# Nanobody swaps against a DUF2750 domain-containing protein

The target was a DUF2750 domain-containing protein from Gammaproteobacteria, and the binder was a nanobody of 115 residues. Structures and binding effects alike were computed, not measured; plausible as they are, they remain predictions.

Target: MATSNETRWELFVQEVAEHGLVWTIEKDGQFVTSNNRHGTKCFPWWSSRERVIAQINQVPAYTGYIQSGYEWRTFLDEWVPSLRQAKCLLGVNYSGKTNVGLDLPIDEVINAVKMARSNLG

Starting design: QVQLQESGGGLVQPGGSLRLSCAASGSGLEYLPFGWYRQPPGKQREWVATILLKTSTKYADSVKGRFAISRDNAKNTVYLQMNDLKPEDTAVYYCNARDPYTSSWGQGTQVTVSS

This is the structural model for those sequences.
């Protein structure tokens, strides 16, 4: 069953706000990125450990990678400045065997999660 | 372009300690994660440790608890403190500046732990 980009986005914001963790993949300290059709680098992130493991298991290019989780505060303090400097988009909750998802400006994602976290408190 | 120069390698007894340094030059260094890798004799290069922009670190299981990576952004230098060294830690150690697109490597520094 295909997942819509609206669902990918809504679950990302909700799950990160609730659990305070974001996930990517790595192999031997190396990370993976992709390019969109305009050549812009997209760095993939998932809102739960289960989502990232599902992609490792079904995307052949991810063979040998492992999930790598970070607290939201660490992501803000120690990932975001590097991603901004590299002018990356965030790939949000890529799913399915074709590994498709939503690529968004970093600040759009950060602002939505911050708003959702404040509403939980 | 980032340039990296490792130093601090040498010959040490088992159980001893060494501190490796990686001097970095270039632009945008404060936005780059760094890592240490090593290549044992006759083996492939393997990851040792990563430090993000400040203090967030990760380690290979084989060195966890014995090695500590750190950085001094004012000096543009990354360190690897290696304690309780073992013969299997013998390798050329490489510093790596990590970028989502590419990576830069130093020339390496030899560490030999003689039994």

Both chains are numbered sequentially from their first residue, so the nanobody numbers do not follow an antibody scheme.

## The site

The target surface combined a helical stretch (Glu78, Trp79, Pro81, Ser82, Gln85, Ala86) with neighboring strands and loops (Asp28, Gly29, Gln30, Lys41, Tyr70, Cys88). In the starting model, the binder's CDR2 ran along target Glu78. Its Leu52 and Leu53 supplied greasy contacts there, while the backbones of Leu53, Lys54, Thr55 and Ser56 hydrogen-bonded to that glutamate. CDR1 Tyr31 sat over target Pro81 and Gln85. From CDR3, Arg98 reached target Gly29, and Tyr101 lay against target Lys41 and Ala86.

Each mutant below was compared with the reference, meaning the best design up to that point.

## Y31F/N96G

In CDR1, Tyr31 covered target Pro81 and Gln85, and its backbone hydrogen-bonded to target Ser82. In CDR3, Asn96 only grazed target Gln30. The double mutant was a poorer predicted binder, and the reference stayed as it was. Phe31 kept every contact listed for Tyr31, while Gly96 had no lasting contact with the target. Loss of the tyrosine hydroxyl or the added freedom of glycine may have contributed, but the swaps were not tested apart.

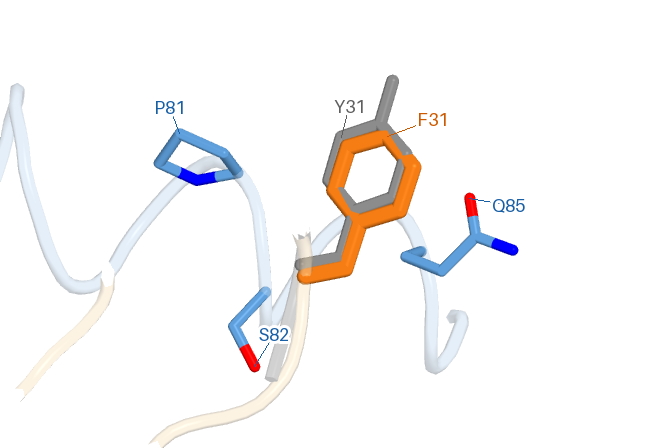
Close-up of Y31F, with the old side chain in gray, the new one in orange and target residues Pro81, Ser82 and Gln85 in blue. Here and below, any dashes link polar atoms that lie close in one sampled model; some don't hold up in repeat predictions, and the text doesn't count them.

## L53Y/S56L

Both swaps were in CDR2. Leu53 nestled against target Glu78, Pro81 and Ser82, and the backbones of Leu53 and Ser56 both hydrogen-bonded to Glu78. Computed binding went down sharply, so neither swap was kept. The model did not settle on a reliable placement, so no new contacts can be read. Two larger side chains may simply have been too much for this close-fitting loop, though the pair does not show which did the harm.

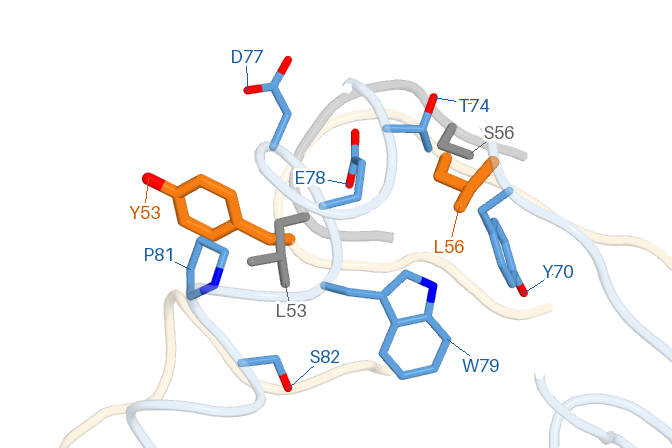
Close-up of L53Y/S56L beside target residues Tyr70, Thr74, Asp77, Glu78, Trp79, Pro81 and Ser82.

## P33Y

Pro33, in CDR1, made only a light contact with target Ser82. With tyrosine there, the modelled interface improved, and P33Y was carried into the reference. Tyr33 reached target Phe31, Trp79 and Ser82, and its side chain hydrogen-bonded to the backbone of target Glu78. A large aromatic side chain probably filled space that proline had left open. The binder's Tyr37 and Tyr101 each lost a hydrogen bond, evidently without cancelling the predicted gain.

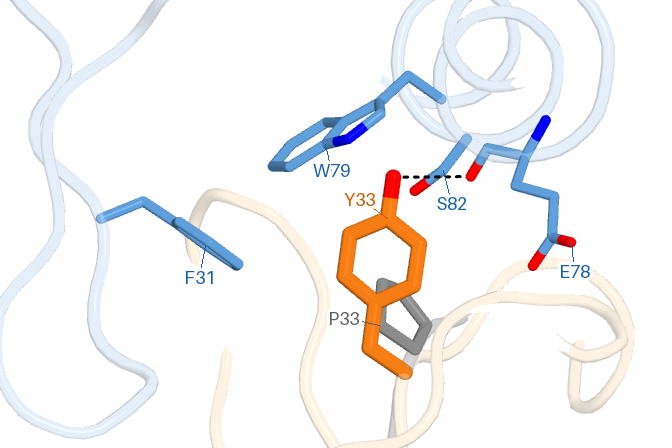
Close-up of P33Y beside target residues Phe31, Glu78, Trp79 and Ser82.

## L52Y

Leu52, in CDR2, lay against target Tyr70, Glu78 and Trp79. The L52Y mutant was expected to be a much weaker binder, and leucine stayed. Tyr52 still met target Glu78 and Trp79 but lost Tyr70. Nearby, the binder's Ser56 gained contact with Glu78 while Thr55 lost a hydrogen bond to it. The likely reason is that the bulkier, more polar tyrosine suited this greasy spot less well than leucine.

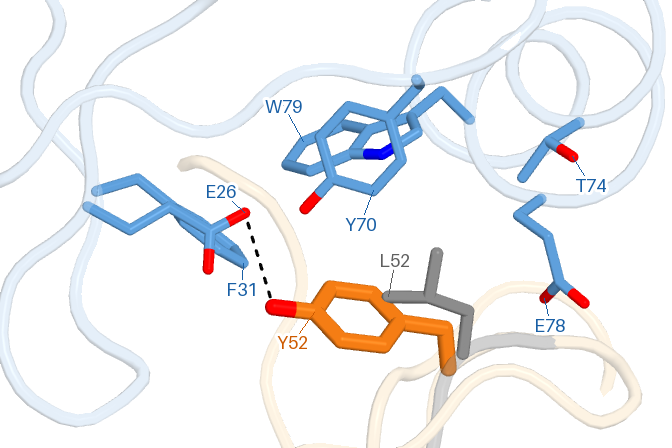
Close-up of L52Y beside target residues Glu26, Phe31, Tyr70, Thr74, Glu78 and Trp79.

## Y31V/Y101W

This mutant paired a CDR1 swap with one in CDR3. Tyr31 covered target Pro81, Ser82 and Gln85, and its backbone hydrogen-bonded to Ser82; Tyr101 touched target Lys41 and Ala86. Together the swaps were expected to hurt badly, and the reference did not change. Val31 merely brushed target Ser82 and Gln85. Trp101 gained contacts with target Thr33, Phe43 and Cys88, but the whole pose shifted and the binder's Tyr33 lost its contacts with Glu78, Trp79 and Ser82. The small valine may have given up too much surface, although the tryptophan could equally have driven the shift.

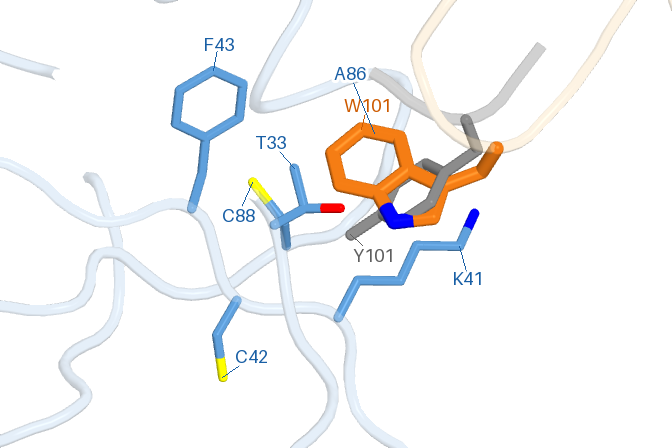
Close-up of Y101W beside target residues Thr33, Lys41, Cys42, Phe43, Ala86 and Cys88.

## S56R

Ser56, in CDR2, contributed a backbone hydrogen bond to target Glu78. Arginine made the mutant a far poorer predicted binder, so serine was retained. Despite the opposite charge on nearby Glu78, no dependable placement emerged, and no salt bridge can be claimed. Size is the likelier problem: a long side chain may not have fitted here.

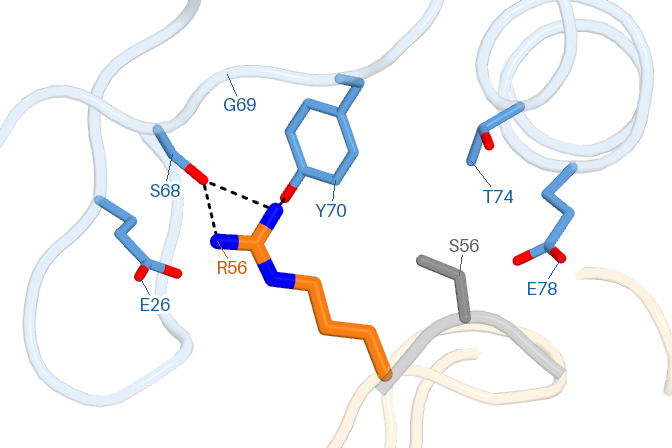
Close-up of S56R beside target residues Glu26, Ser68, Gly69, Tyr70, Thr74 and Glu78.

## Y101F

In the reference, CDR3 Tyr101 lay on target Lys41 and Ala86. Removing its hydroxyl was expected to help, and Y101F joined P33Y in the reference. Phe101 kept both contacts and added target Thr33, Cys42, Phe43 and Cys88. A plain aromatic ring probably suited this largely nonpolar pocket better than one carrying a polar group. The binder's Lys58 also gained a hydrogen bond to the backbone of target Gly69.

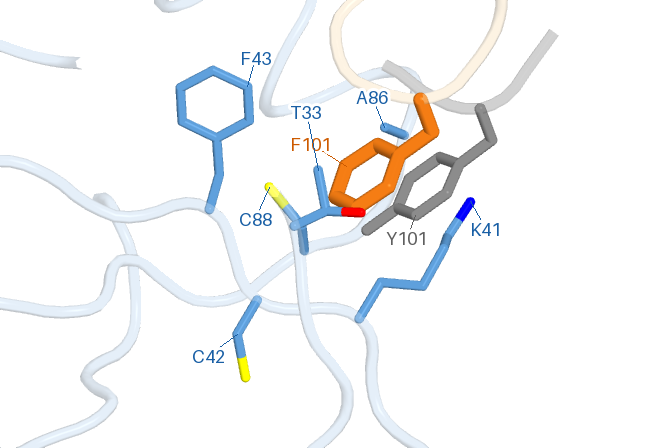
Close-up of Y101F beside target residues Thr33, Lys41, Cys42, Phe43, Ala86 and Cys88.

## L53D/S103D

Leu53 touched target Glu78 and Pro81 and made a backbone hydrogen bond to Glu78. In CDR3, the Ser103 side chain hydrogen-bonded to the backbone of target Gly29 and lay near Gln30. With aspartate at both positions, the modelled interface deteriorated severely, and neither swap was adopted. Asp53 still touched Glu78 but lost the hydrogen bond and Pro81, and Asp103 held no stable contact. Negative charge beside target Glu78 was probably unfavorable, though the share due to each swap is unknown.

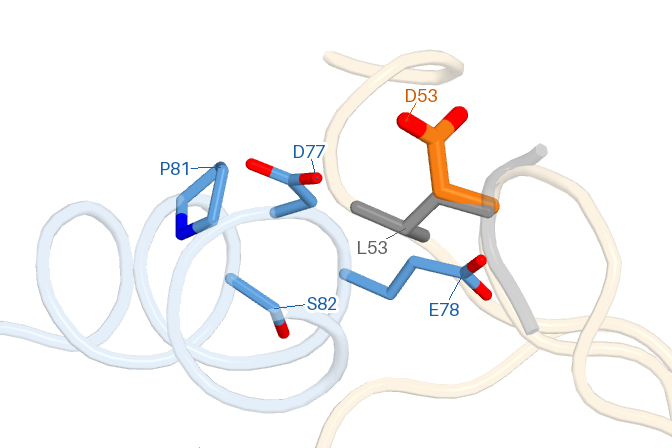
Close-up of L53D beside target residues Asp77, Glu78, Pro81 and Ser82.

## T55S

Thr55, in CDR2, offered target Glu78 a backbone hydrogen bond. Trimming it to serine left computed binding essentially level, and threonine was kept. Ser55 showed only a faint contact with Glu78. The change in chemistry was small, since both side chains are short and carry a hydroxyl, which may be why so little changed.

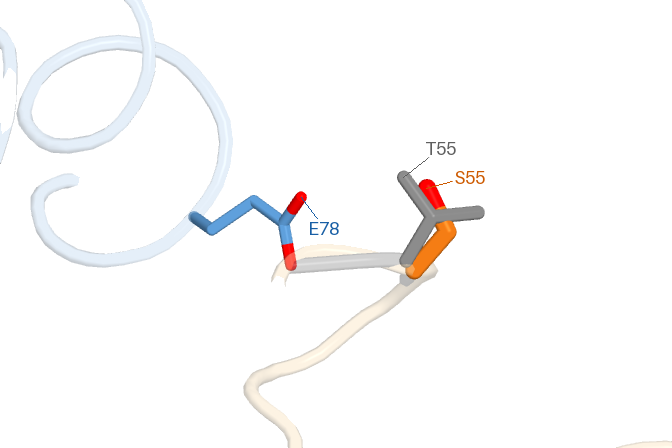
Close-up of T55S beside target residue Glu78.

## R98P

By this point, CDR3 Arg98 formed a salt bridge with target Glu26 and lay against Gly29 and Phe31. Its replacement by proline was expected to hurt greatly, and arginine stayed. The mutant had no trustworthy pose of its own. Proline carries no charge, so it could not have replaced the salt bridge, and that loss is the most direct explanation.

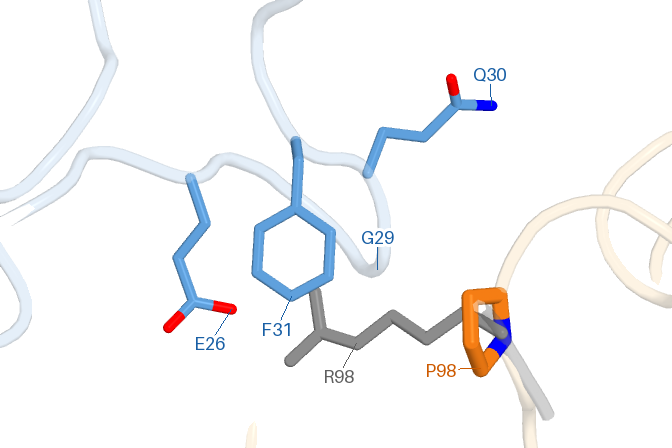
Close-up of R98P, with the mutant laid onto the earlier design's pose, beside target residues Glu26, Gly29, Gln30 and Phe31.

## G28N

Gly28, at the start of CDR1, had no lasting contact with the target. Adding an asparagine side chain neither helped nor hurt the computed binding appreciably, and glycine remained in the reference. Asn28 just reached target Gln85, probably too weakly to matter.

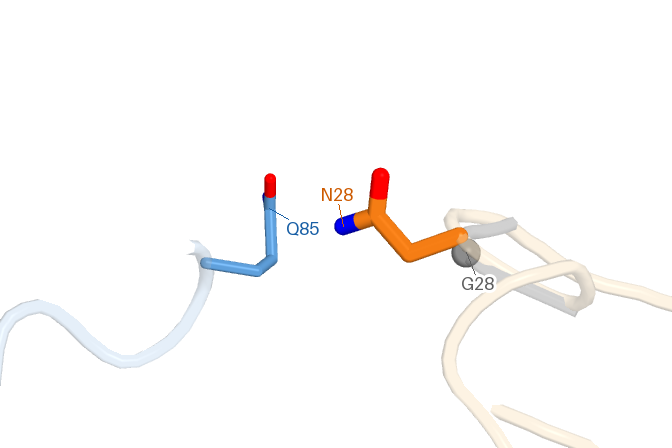
Close-up of G28N beside target residue Gln85.

## S56G

Ser56 again offered only its backbone hydrogen bond to target Glu78. The glycine mutant was a poorer predicted binder, and serine was retained. Gly56 kept that bond, and the binder's Lys58 even gained one to target Ser68, so the contacts do not account for the drop. Glycine's extra flexibility may have made the loop less settled.

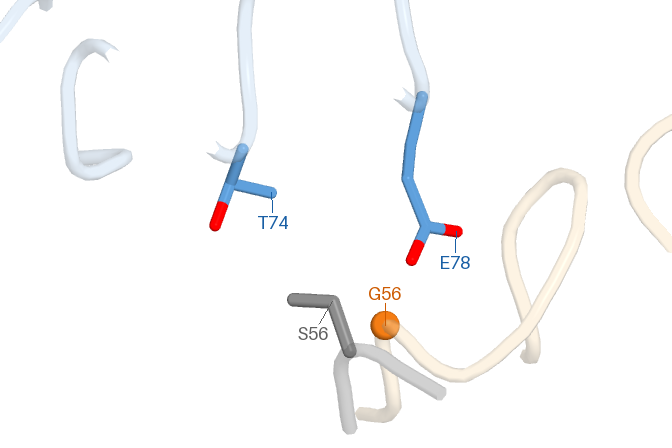
Close-up of S56G beside target residues Thr74 and Glu78.

## L52F/L53P

Here both CDR2 leucines changed. Leu52 lay on target Tyr70 and Glu78; Leu53 touched Glu78 and Pro81 and made a backbone hydrogen bond to Glu78. Computed binding fell steeply, and both leucines were kept. Phe52 held its contacts and added target Trp79, but Pro53 lost the hydrogen bond and scarcely met Glu78. Proline has no backbone NH, which may have disrupted the loop, though the phenylalanine cannot be cleared.

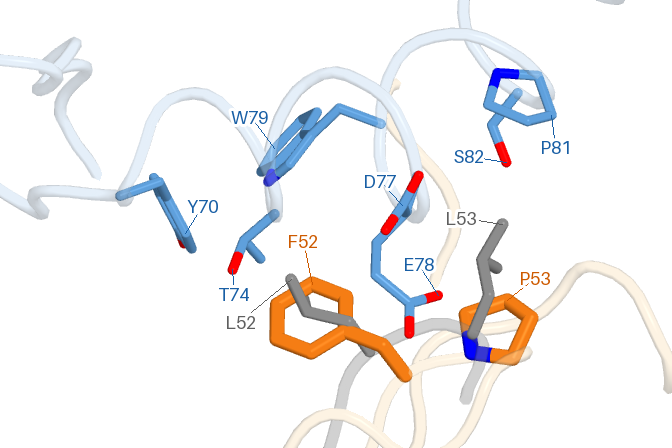
Close-up of L52F/L53P beside target residues Tyr70, Thr74, Asp77, Glu78, Trp79, Pro81 and Ser82.

## Y33F/S56A

The CDR1 Tyr33 touched target Phe31, Trp79 and Ser82 and hydrogen-bonded through its side chain to the backbone of Glu78. Ser56 again made its backbone bond to Glu78. This mutant was a better predicted binder, and both swaps entered the reference. Phe33 kept target Phe31 and Trp79 but gave up Ser82 and the hydrogen bond. Ala56 preserved its backbone bond. Less polarity in a greasy setting may have helped, but the gain cannot be assigned to either swap.

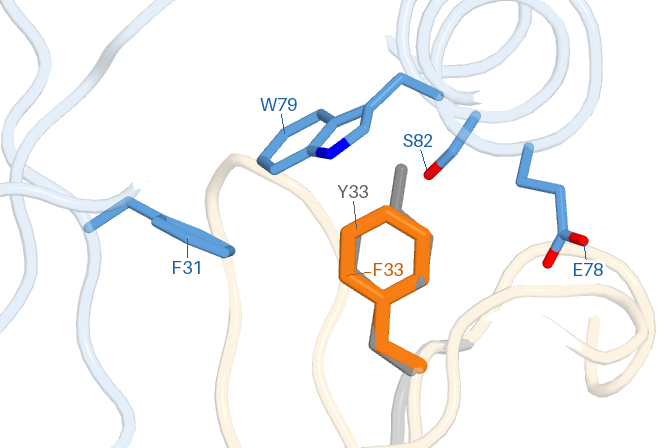
Close-up of Y33F beside target residues Phe31, Glu78, Trp79 and Ser82.

## F33I

Phe33 now rested on target Phe31 and Trp79. Isoleucine produced no real change in predicted binding, so phenylalanine stayed. Ile33 touched the same two target residues, suggesting that a bulky hydrophobic side chain could serve here without an aromatic ring. The binder's Phe101 lost contacts with target Cys42 and Phe43, while Thr55 gained a hydrogen bond to Glu78.

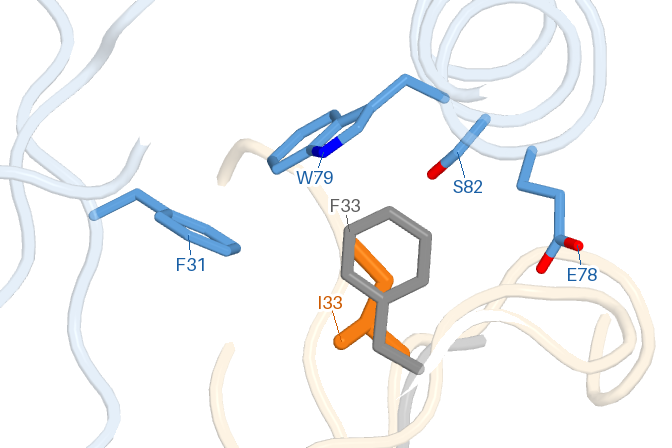
Close-up of F33I beside target residues Phe31, Glu78, Trp79 and Ser82.

## L52I

Leu52 still lay on target Tyr70 and Glu78. Although isoleucine is just as greasy and about as large, the mutant was expected to be a far weaker binder, and leucine was kept. Ile52 left both residues and met target Phe31 instead. The different branching of the side chain probably spoiled the fit.

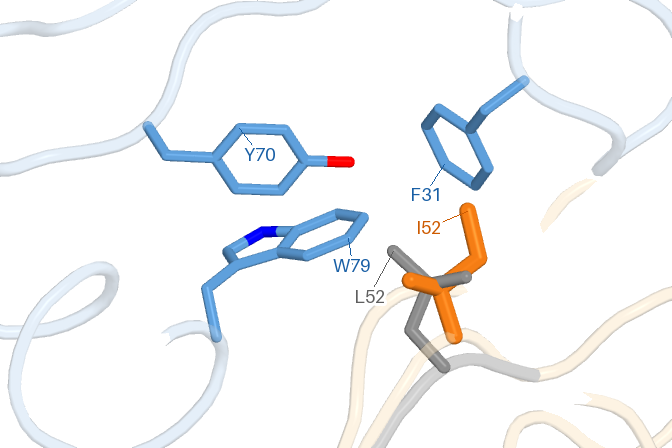
Close-up of L52I, with the old binder laid onto the new pose, beside target residues Phe31, Tyr70 and Trp79.

## S103G

The CDR3 Ser103 side chain hydrogen-bonded to the backbone of target Gly29. Its removal left the modelled interface about as good as before, and serine was retained. Gly103 made no firm contact, but the binder's Phe33 gained target Ser82 and Trp47 gained Asp28. The lost bond was apparently worth little, or was offset by these shifts.

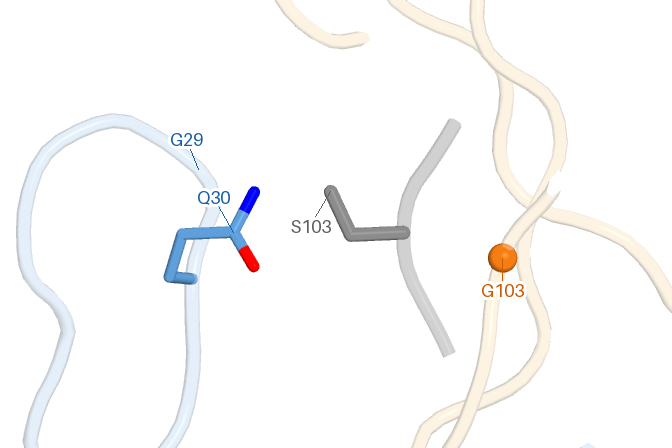
Close-up of S103G beside target residues Gly29 and Gln30.

## L52I/L53S

Leu52 covered target Tyr70 and Glu78, while Leu53 lay against Glu78, Pro81 and Ser82 and made a backbone bond to Glu78. The double mutant was expected to hurt heavily, and the reference kept both leucines. Ile52 retained its contacts. Ser53 kept the backbone bond and added a side-chain bond to the backbone of Glu78, yet lost its packing. Small, polar serine probably could not replace leucine's greasy surface, though Ile52 may share the blame.

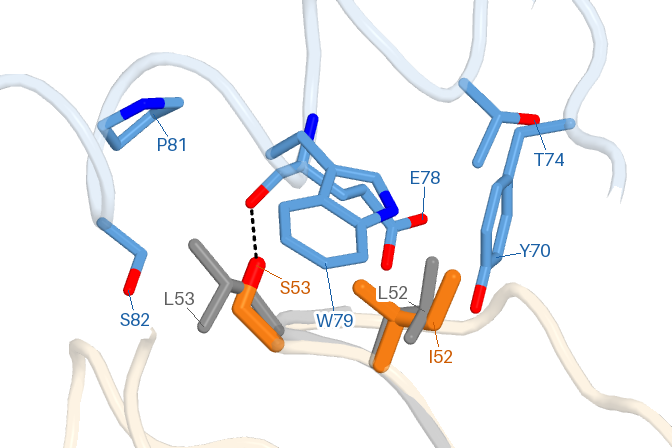
Close-up of L52I/L53S beside target residues Tyr70, Thr74, Glu78, Trp79, Pro81 and Ser82.

## F33A

Phe33 was once more in contact with target Phe31 and Trp79. Cutting it back to alanine made computed binding go down, and phenylalanine stayed. Ala33 had no lasting contact with the target, and the binder's Pro100 and Phe101 each lost one as well. The small side chain was probably too short to fill the space.

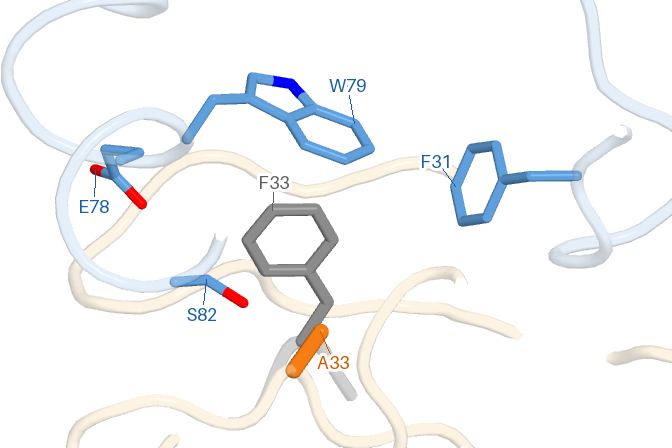
Close-up of F33A beside target residues Phe31, Glu78, Trp79 and Ser82.

## The final design

The best design carried P33F, S56A and Y101F relative to the start, and was predicted to bind far better than it.

Final design: QVQLQESGGGLVQPGGSLRLSCAASGSGLEYLFFGWYRQPPGKQREWVATILLKTATKYADSVKGRFAISRDNAKNTVYLQMNDLKPEDTAVYYCNARDPFTSSWGQGTQVTVSS

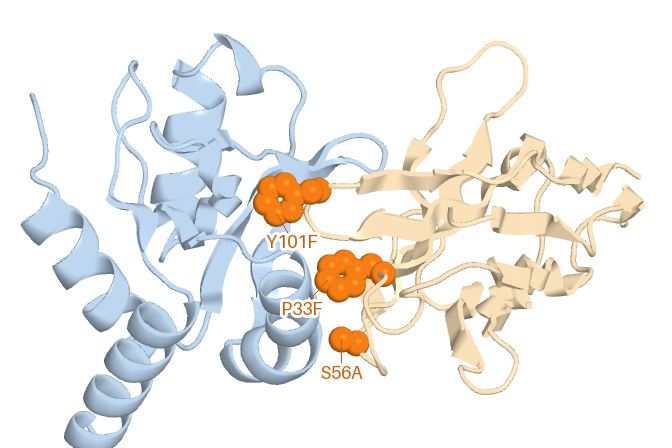
The whole final complex, with the target in pale blue, the binder in pale orange and the side chains that differ from the start as orange spheres.

## What this target wants from a binder

The predictions favored a greasy center framed by a few polar anchors. Binder position 52 wanted leucine: tyrosine and isoleucine each failed alone, so neither extra bulk nor a different branching was a safe substitute. Leucine was also favored at 53, over target Glu78, Pro81 and Ser82, but with less certainty, because every swap there came with another.

Position 33 called for a bulky hydrophobic side chain against target Phe31 and Trp79. Phenylalanine and isoleucine looked equivalent, while alanine was too small. At 101, phenylalanine suited the pocket around target Lys41, Phe43 and Ala86 better than tyrosine; tryptophan was tried only alongside Y31V. Tyrosine remained the favored choice at 31, though both of its swaps were tested in pairs.

Position 56 favored a small residue such as alanine or serine, with its backbone facing target Glu78. Arginine was strongly disfavored, and glycine moderately so. Arg98 was worth keeping for its salt bridge with target Glu26. Positions 28, 55 and 103 tolerated the mild swaps tried singly, leaving some freedom there. Above all, the predictions advised against disturbing the CDR2 leucines or crowding the loop beside Glu78.